Target, the TFB5 subunit of the general transcription and DNA repair factor IIH from flax (Linum), possibly one domain of it: MVGNASTEGVFIACDILMAQLIIHMNDLKAPSEKFIVRVLDEKHLFVLPDAAGMIRKAISKSRKQNSFQRPS

Starting binder, a nanobody: QVQLVESGGGLVQPGGSLRLSCAASGFTFSNYLMNWYRQVPGQGLEWVTSISAGGTANYADSVKGRFTVSRDNPKSTVSLQMNSLKPEDTGVYYCMAINVYDDDNYHWGQGTQVTVSS

The predicted pose of the binder on its target:
């Protein structure tokens, strides 16, 4: 199996919870829309280049919600 | 209406085990990243573990190897098996559900107390 390696993906490094959010986003995609090429470990992902914008947007939203409102 | 109800907390001696459960209703459970958080006395809220829609789990370093999270999508439950419990695991454990594609769509349970003491 051989592909064009020069533009196959983007390396993402993030904390464990963020990686879990990204993995979850991928789990919800239809098979033809999966964007994670490889989960390298709990903090490192290799993703398709056209997913980078969606991932950055999700990270930004998550950081605004990092202190998710706790039950009172 | 959305509900998350935790159960299974209690008093246990160091080295012991507990199994927490979280029953969910009022949303499409299979679309949510399920989380366990804990509130340790005198400290902030700490993420403990999560499990994705497809079953991928990961853990905070402090619990890795001792805790196991699982989910049962048909029954809309998430569970946390806690082994080799330590006094520092004492706290209120909260189930939390989040839909990553909708940033205003997250839900917390009321919490269940876990106390690890001799």

TFB5 is a small subunit of TFIIH, a complex that serves both transcription and DNA repair. The site used here is mostly helical. One target helix offered a greasy face with polar edges, formed by Ile16, Leu17, Gln20, Leu21, Ile23, His24, Met25, Asp27 and Leu28. Beside it lay Met54, Ala58, Lys61, Ser62 and Gln65, with Glu42 and a tail of Gln69, Arg70 and Pro71 at the margins.

In the starting model, the binder's CDR1 and CDR2 lined up along the first helix. The backbones of Asn31, Leu33 and Ala53 hydrogen-bonded to target His24, Ser50 and Thr56 held Gln20, and Ser52 and Gly54 reached Asp27. CDR3 covered the greasy patch with Ile98, Val100 and Tyr101. From the framework, Trp47 lay against Ile16 and Leu17, while Lys64 formed a salt bridge with Glu42.

Nothing was measured at the bench: the structures were computed, and each effect was judged by how a structure prediction model rated the interface. Each variant was compared with the template, meaning the best design up to that point.

## p.Val100Pro with p.Tyr101Phe

With these two neighboring CDR3 replacements, the binder was predicted to bind more tightly. Val100 had touched target Leu21, His24 and Met25; Pro100 met Leu21, Met25 and Ala58, and its backbone hydrogen-bonded to Lys61. Tyr101 had bonded through its side chain to the backbone of Met25. Phe101 gave that up but rested on Met25, Leu28 and Met54. Losing a polar hydroxyl probably suited such greasy surroundings, though the pair was not separated here. Both replacements entered the template.

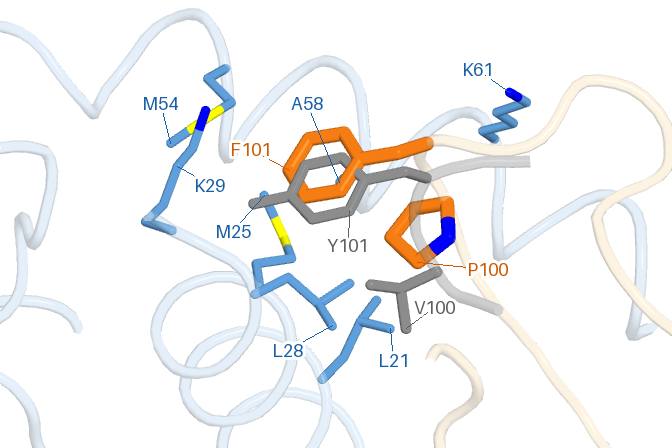
Close-up of p.Val100Pro and p.Tyr101Phe, with old side chains in gray, new ones in orange, and target Leu21, Met25, Leu28, Lys29, Met54, Ala58 and Lys61 in blue. The close-ups each come from a single predicted structure, whose polar contacts are dashed; the discussion ignores those that don't recur across predictions.

## p.Ser52Tyr

This CDR2 replacement was predicted to be strongly deleterious. In the template, the small Ser52 touched target His24 and hydrogen-bonded to Asp27. The model found no placement for Tyr52 that it could trust, so the contacts cannot explain the loss. Tyrosine's much greater bulk is a plausible cause. The template kept Ser52.

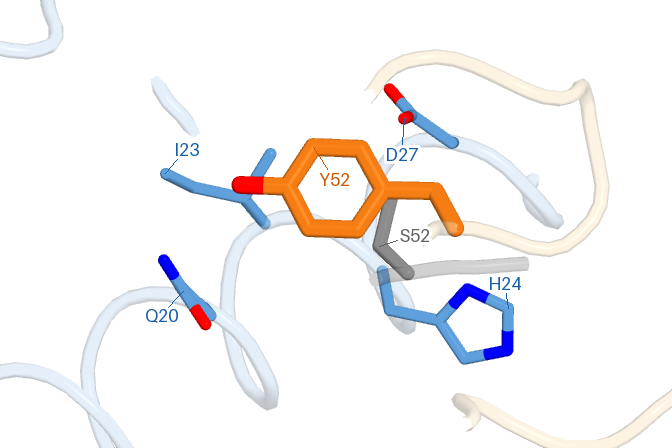
Close-up of p.Ser52Tyr beside target Gln20, Ile23, His24 and Asp27.

## p.Ser52Tyr with p.Asp103Tyr

Adding a CDR3 replacement to the previous one also gave a binder predicted to bind far more weakly. This time Tyr52 was placed: it kept the contacts with target His24 and Asp27, reached Ile23 and hydrogen-bonded to Gln20. Asp103 had only grazed Lys61, whereas Tyr103 spread over Leu21, Met25, Ala58 and Lys61. Yet the whole binder shifted, and the backbone bond from Ser50 to Gln20 disappeared. Two bulky rings may have forced that shift, and their shares cannot be told apart. The template stayed unchanged.

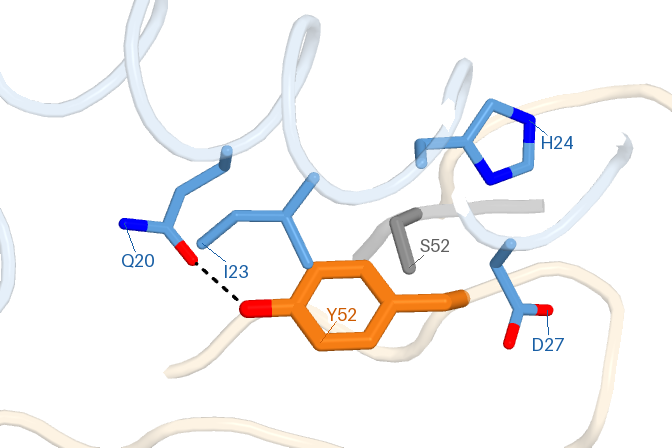
Close-up of p.Ser52Tyr, from the variant that also carried p.Asp103Tyr, beside target Gln20, Ile23, His24 and Asp27.

## p.Ile98Leu

This CDR3 replacement was expected to enhance affinity. Both the old and the new side chain lay against target Leu21, so the listed contacts do not account for the gain. Leucine is as greasy as isoleucine but branches differently, which may have allowed a better fit. Leu98 joined Pro100 and Phe101 in the template.

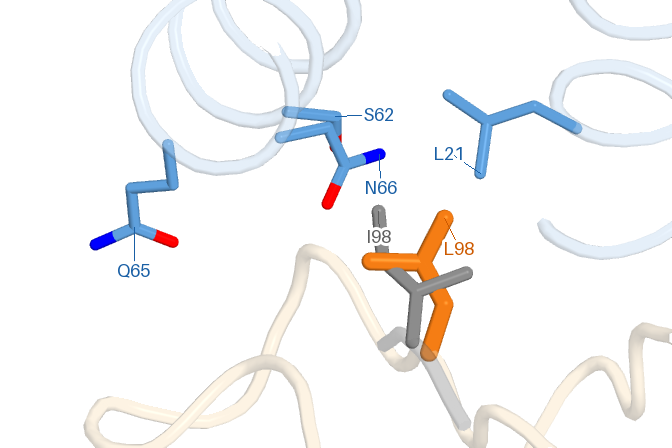
Close-up of p.Ile98Leu near target Leu21, Ser62, Gln65 and Asn66.

## p.Ser52Tyr, with Leu98 in the template

On the updated template, the CDR2 tyrosine was again predicted to bind far more weakly. Ser52 still supplied its contact with target His24 and its hydrogen bond to Asp27, and once more Tyr52 had no dependable position. Leu98 had not made the larger residue acceptable. Ser52 remained.

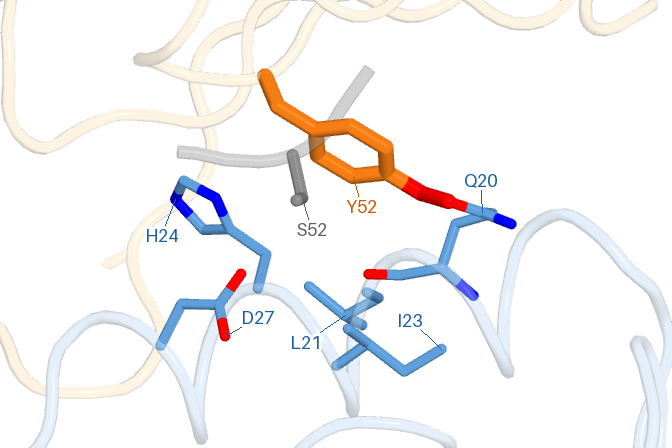
Close-up of p.Ser52Tyr on the template carrying Leu98, beside target Gln20, Leu21, Ile23, His24 and Asp27.

## p.Pro100Val

Returning this CDR3 position to valine, with Leu98 and Phe101 in place, was expected to reduce affinity sharply. Pro100 had touched target Leu21, Met25 and Ala58; Val100 kept Leu21 and Ala58 but exchanged Met25 for Ser62. Nearby, Phe101 and Asn31 let go of Leu28, and the backbone of Asp102 lost its bond to Lys61. Valine is also greasy, so proline's rigidity, which may steady the loop, is the likelier difference. Pro100 was retained.

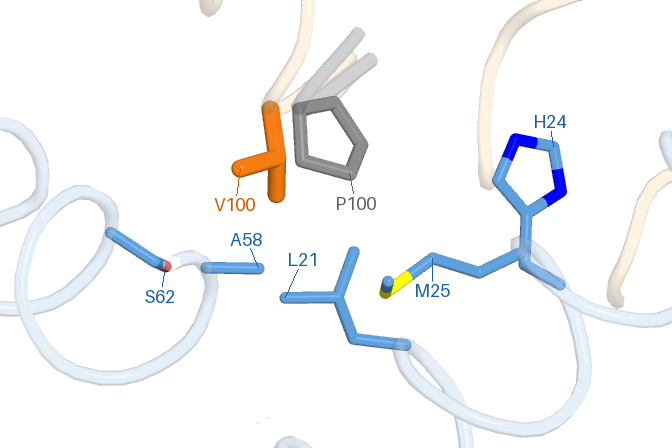
Close-up of p.Pro100Val near target Leu21, His24, Met25, Ala58 and Ser62.

## p.Asn58Pro

This replacement at the edge of CDR2 was predicted to be strongly deleterious. Asn58 and Pro58 both lay against target Ile16 and Gln20, so the direct contacts survived. The damage appeared next door, where Ser50 lost both its backbone and side-chain hydrogen bonds to Gln20. Proline's rigid ring may have disturbed the neighboring strand. The template kept Asn58.

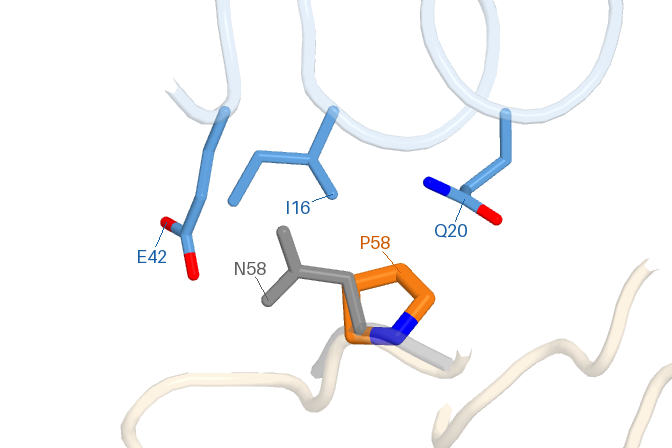
Close-up of p.Asn58Pro near target Ile16, Gln20 and Glu42.

## p.Leu98Val with p.Asp103Tyr

Together, these CDR3 replacements were predicted to make the binder bind more weakly, a plain loss rather than a drastic one. Leu98 had rested on target Leu21, while Val98 turned to Phe68. Asp103 had scarcely met Lys61; Tyr103 touched Met18, Leu21, Ala58, Lys61, Ser62 and Phe68. Against those additions, Pro100 left Leu21, and the backbone bond from Asp102 to Lys61 was lost. The bulky tyrosine may have displaced its neighbors, but neither replacement can be blamed alone. Neither was carried forward.

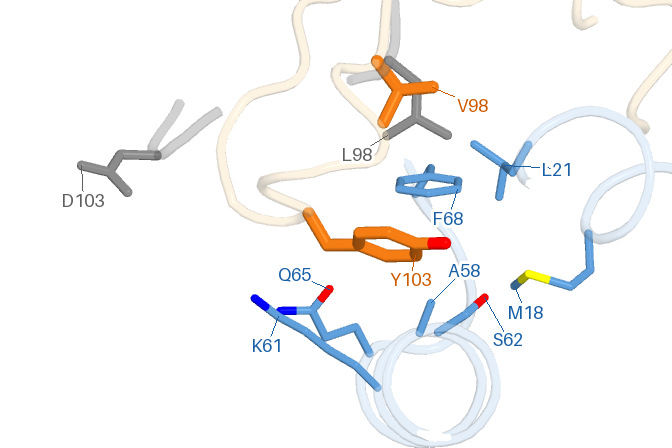
Close-up of p.Leu98Val and p.Asp103Tyr, with the old binder laid onto the new pose, near target Met18, Leu21, Ala58, Lys61, Ser62, Gln65 and Phe68.

## p.Leu98Val with p.Pro100Val

Two valines in CDR3 gave a variant predicted to bind far more weakly. Val98 still met target Leu21, as Leu98 had. Val100 kept Leu21 and Met25 and gained a backbone bond to Lys61, but lost Ala58. Elsewhere, Asn31 left Leu28 and Asn105 left Lys61. Since p.Pro100Val was also strongly deleterious alone, losing the rigid proline may explain much of this result; the part played by Val98 is unresolved. The template was unchanged.

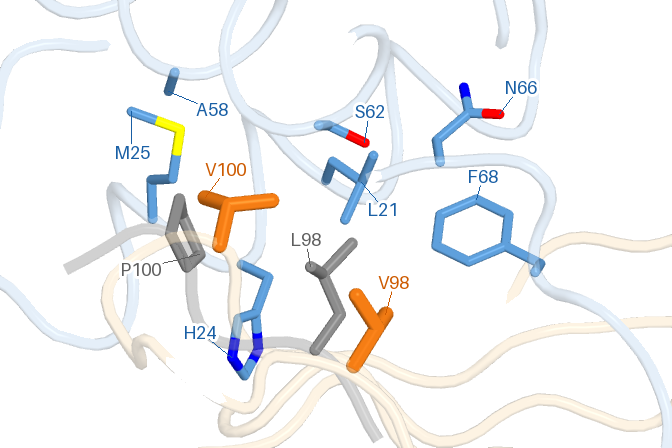
Close-up of p.Leu98Val and p.Pro100Val near target Leu21, His24, Met25, Ala58, Ser62, Asn66 and Phe68.

## p.Asp103Tyr

By itself, this CDR3 replacement was expected to reduce affinity greatly. Asp103 made little more than a glancing contact with target Lys61. Tyr103 covered Leu21, Lys61 and Gln65, and its side chain hydrogen-bonded to the backbone of Ala58. In exchange, the backbone of Asp102 lost Lys61, while the side chains of Asn105 and Tyr106 lost their hydrogen bonds to Gln65. The larger ring probably crowded out this polar network. Asp103 stayed.

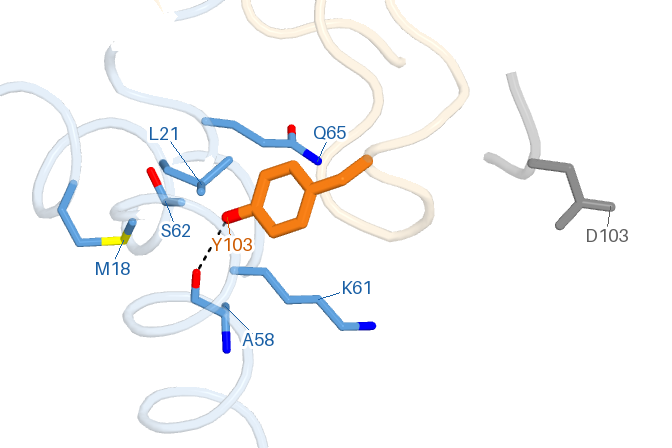
Close-up of p.Asp103Tyr, with the old binder laid onto the new pose, near target Met18, Leu21, Ala58, Lys61, Ser62 and Gln65.

## p.Ser52Tyr with p.Asp103Tyr, with Leu98 in the template

This CDR2 and CDR3 pair, now beside Leu98, was again predicted to be strongly deleterious. The template had Ser52 on target His24 and Asp27, and Asp103 just brushing Lys61. Neither tyrosine settled into a trustworthy position, so no contact-based reason can be given. Each replacement had also been strongly deleterious alone on this template. Both were left out.

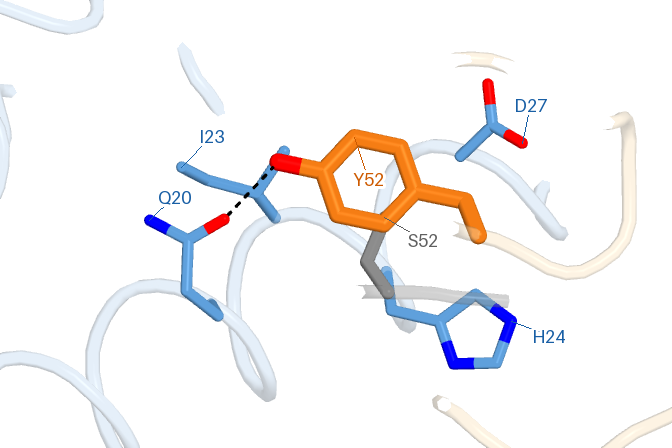
Close-up of p.Ser52Tyr, from the variant that also carried p.Asp103Tyr on the Leu98 template, beside target Gln20, Ile23, His24 and Asp27.

## p.Asn105Thr

This replacement late in CDR3 was predicted to make the binder bind far more weakly. Asn105 lay against target Lys61 and hydrogen-bonded to Gln65. Thr105 still touched Gln65, but without the hydrogen bond, and no longer met Lys61. Threonine lacks asparagine's amide group, which probably matched the amide of Gln65 better. Asn105 was kept.

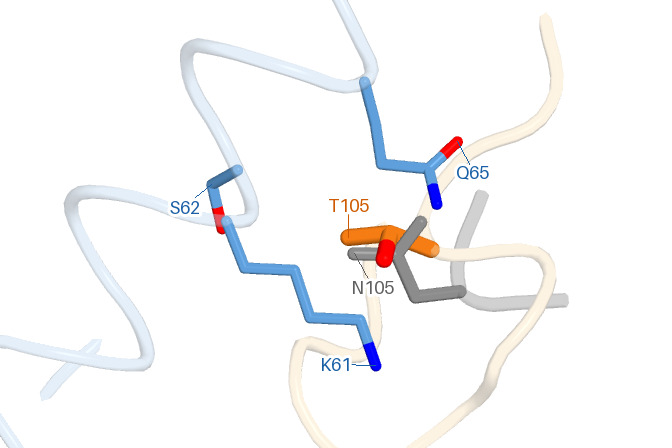
Close-up of p.Asn105Thr near target Lys61, Ser62 and Gln65.

## p.Gly54Glu

Placing an acid in CDR2 was expected to reduce affinity greatly. The backbone bond from Gly54 to target Asp27 survived in Glu54, and the new side chain formed a salt bridge with Lys34. However, it also put a second negative charge close to Asp27, and that repulsion is a likely cost. Contacts from Asn31 to Leu28 and Trp47 to Leu17 were lost, as was the side-chain bond from Ser50 to Gln20. The template retained Gly54.

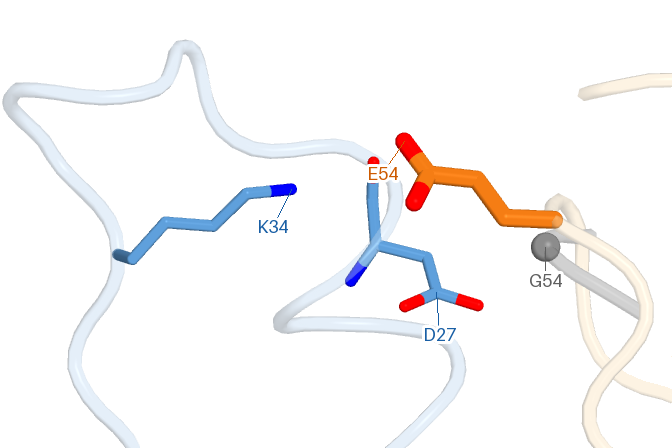
Close-up of p.Gly54Glu near target Asp27 and Lys34.

## p.Ser52Tyr with p.Asp102Asn

This pair, one replacement in CDR2 and one in CDR3, was predicted to be strongly deleterious. Ser52 had engaged target His24 and Asp27, while the backbone of Asp102 had bonded to Lys61. The model was unsure where either new residue sat, so the contacts offer no explanation. As p.Ser52Tyr was already harmful alone, this variant says little about Asn102. Neither replacement was adopted.

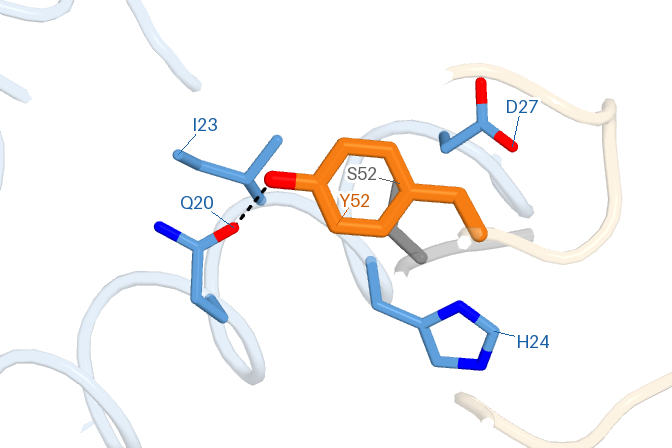
Close-up of p.Ser52Tyr, from the variant that also carried p.Asp102Asn, beside target Gln20, Ile23, His24 and Asp27.

## p.Leu98Lys with p.Phe101Leu

With these two CDR3 replacements, the binder was predicted to bind far more weakly. Leu98 had covered target Leu21; Lys98 moved to Ser62 and hydrogen-bonded to Gln65. Phe101 had lain on Met25, Leu28 and Met54, but Leu101 held no lasting contact. The backbone bond from Asp102 to Lys61 went too. A charged side chain and a smaller greasy one probably left the patch poorly covered, though their separate costs are unknown. Leu98 and Phe101 stayed.

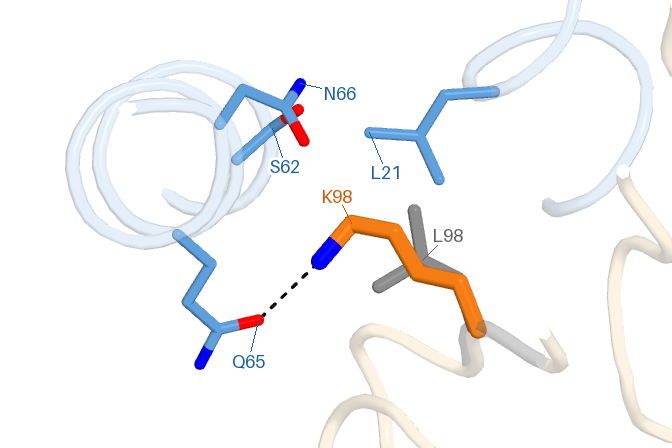
Close-up of p.Leu98Lys, from the variant that also carried p.Phe101Leu, near target Leu21, Ser62, Gln65 and Asn66.

## p.Phe101Ile

This single CDR3 replacement was predicted to be strongly deleterious. Phe101 rested on target Met25, Leu28 and Met54, while Ile101 only skimmed Leu28 and Lys61. Asn31 also lost Leu28, and Asp102 lost its backbone bond to Lys61. Isoleucine is greasy but lacks the broad aromatic ring, which probably explains the poorer coverage. Phe101 remained.

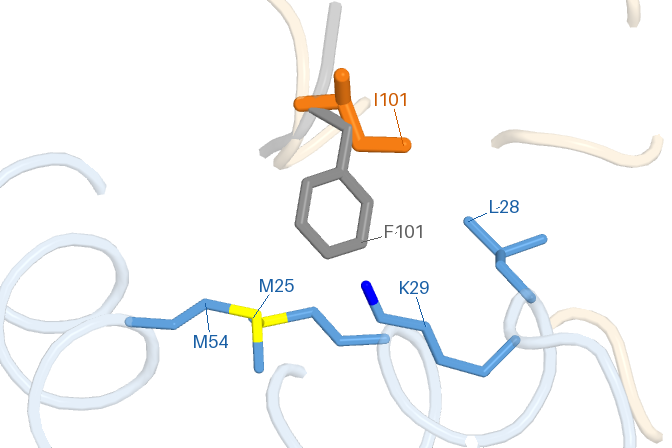
Close-up of p.Phe101Ile near target Met25, Leu28, Lys29 and Met54.

## p.Asn58Pro with p.Pro100Val

Combining these CDR2 and CDR3 replacements was expected to reduce affinity greatly. Pro58 kept Asn58's contacts with target Ile16 and Gln20 and added Glu42, but Ser50 again lost both hydrogen bonds to Gln20. Val100 held Leu21 and Met25 without Ala58. Each replacement had been strongly deleterious alone, so a poor joint result fits, perhaps because rigid proline was gained in one loop and lost in the other. The template stood.

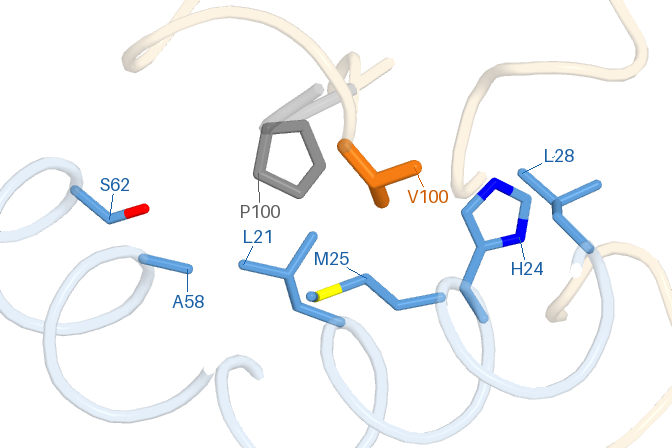
Close-up of p.Pro100Val, from the variant that also carried p.Asn58Pro, near target Leu21, His24, Met25, Leu28, Ala58 and Ser62.

## p.Tyr32Arg with p.Thr56Ile

Replacing these CDR1 and CDR2 residues gave a variant predicted to bind far more weakly. Arg32, like Tyr32, hardly met target His24. Ile56 preserved Thr56's backbone bond to Gln20 and its contact with Ile23. Losses lay elsewhere: Trp47 left Leu17, Ser50 lost its side-chain bond to Gln20, and Asn58 left Ile16. The direct contacts do not explain the size of the drop, nor which replacement caused it. Neither was kept.

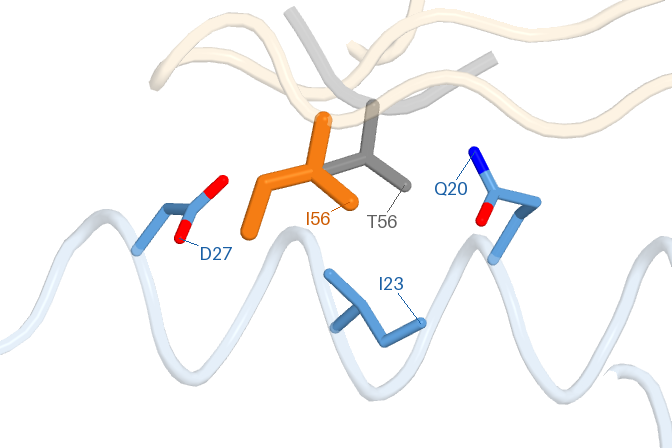
Close-up of p.Thr56Ile, from the variant that also carried p.Tyr32Arg, near target Gln20, Ile23 and Asp27.

## p.Ser52Asn

This modest CDR2 replacement was predicted to be strongly deleterious. Ser52 touched target His24 and hydrogen-bonded to Asp27, but Asn52 was not placed with confidence. Asparagine is polar too, so its larger size may matter, though the contacts cannot show it. Ser52 stayed in the template.

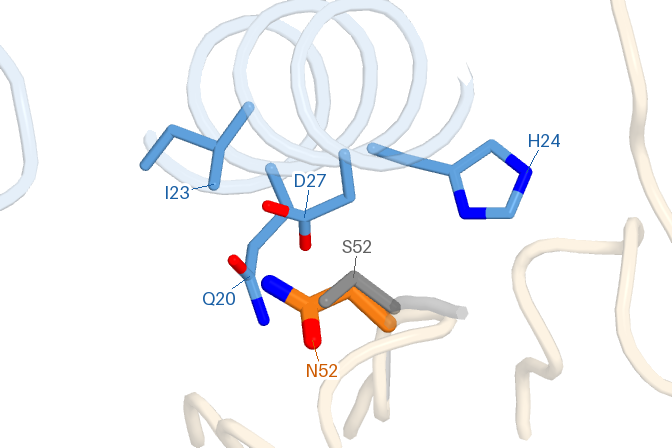
Close-up of p.Ser52Asn beside target Gln20, Ile23, His24 and Asp27.

## The best design

The best design carried p.Ile98Leu, p.Val100Pro and p.Tyr101Phe. It was predicted to bind much more tightly than the starting binder, with moderate confidence in the modelled interface.

Final binder: QVQLVESGGGLVQPGGSLRLSCAASGFTFSNYLMNWYRQVPGQGLEWVTSISAGGTANYADSVKGRFTVSRDNPKSTVSLQMNSLKPEDTGVYYCMALNPFDDDNYHWGQGTQVTVSS

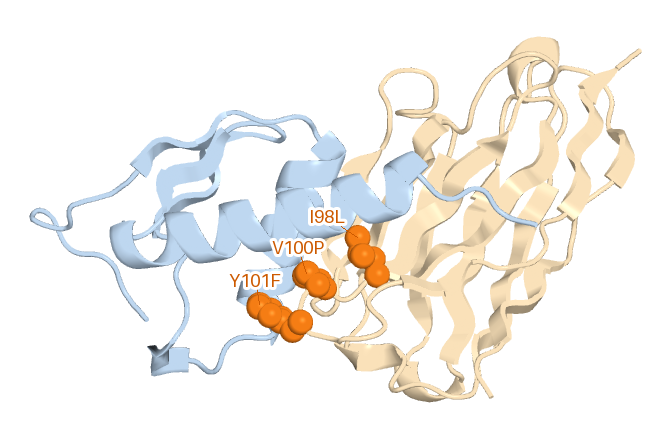
The whole final complex, with the target in pale blue, the binder in pale orange, and the side chains that differ from the start as orange spheres.

## What this target wants from a binder

The predictions favored a greasy, well-shaped CDR3 over target Leu21, Met25, Leu28, Met54 and Ala58. At position 98, leucine did better than isoleucine; valine and lysine appeared only in losing pairs, so their own effects are uncertain. Proline was favored at 100, where a return to valine was costly. Phenylalanine was favored at 101: isoleucine failed alone and leucine failed in a pair, while the benefit over tyrosine was never isolated from that of Pro100.

Beside this patch, the predictions favored polar contacts with target Lys61 and Gln65. Asn105 suited this edge better than threonine, and Asp103 was better left alone, since tyrosine there lost out by itself and in every pair, despite touching more of the target.

Along the first helix, small or polar CDR2 residues were favored: Ser52 facing His24 and Asp27, Gly54 beside Asp27, and Asn58 near Ile16 and Gln20. The predictions advised against a larger residue at 52, an acid at 54 and proline at 58. Positions 32, 56 and 102 remain open, because they changed only in pairs. The broader lesson is that added contacts did not guarantee a better predicted interface, especially when they cost neighboring hydrogen bonds.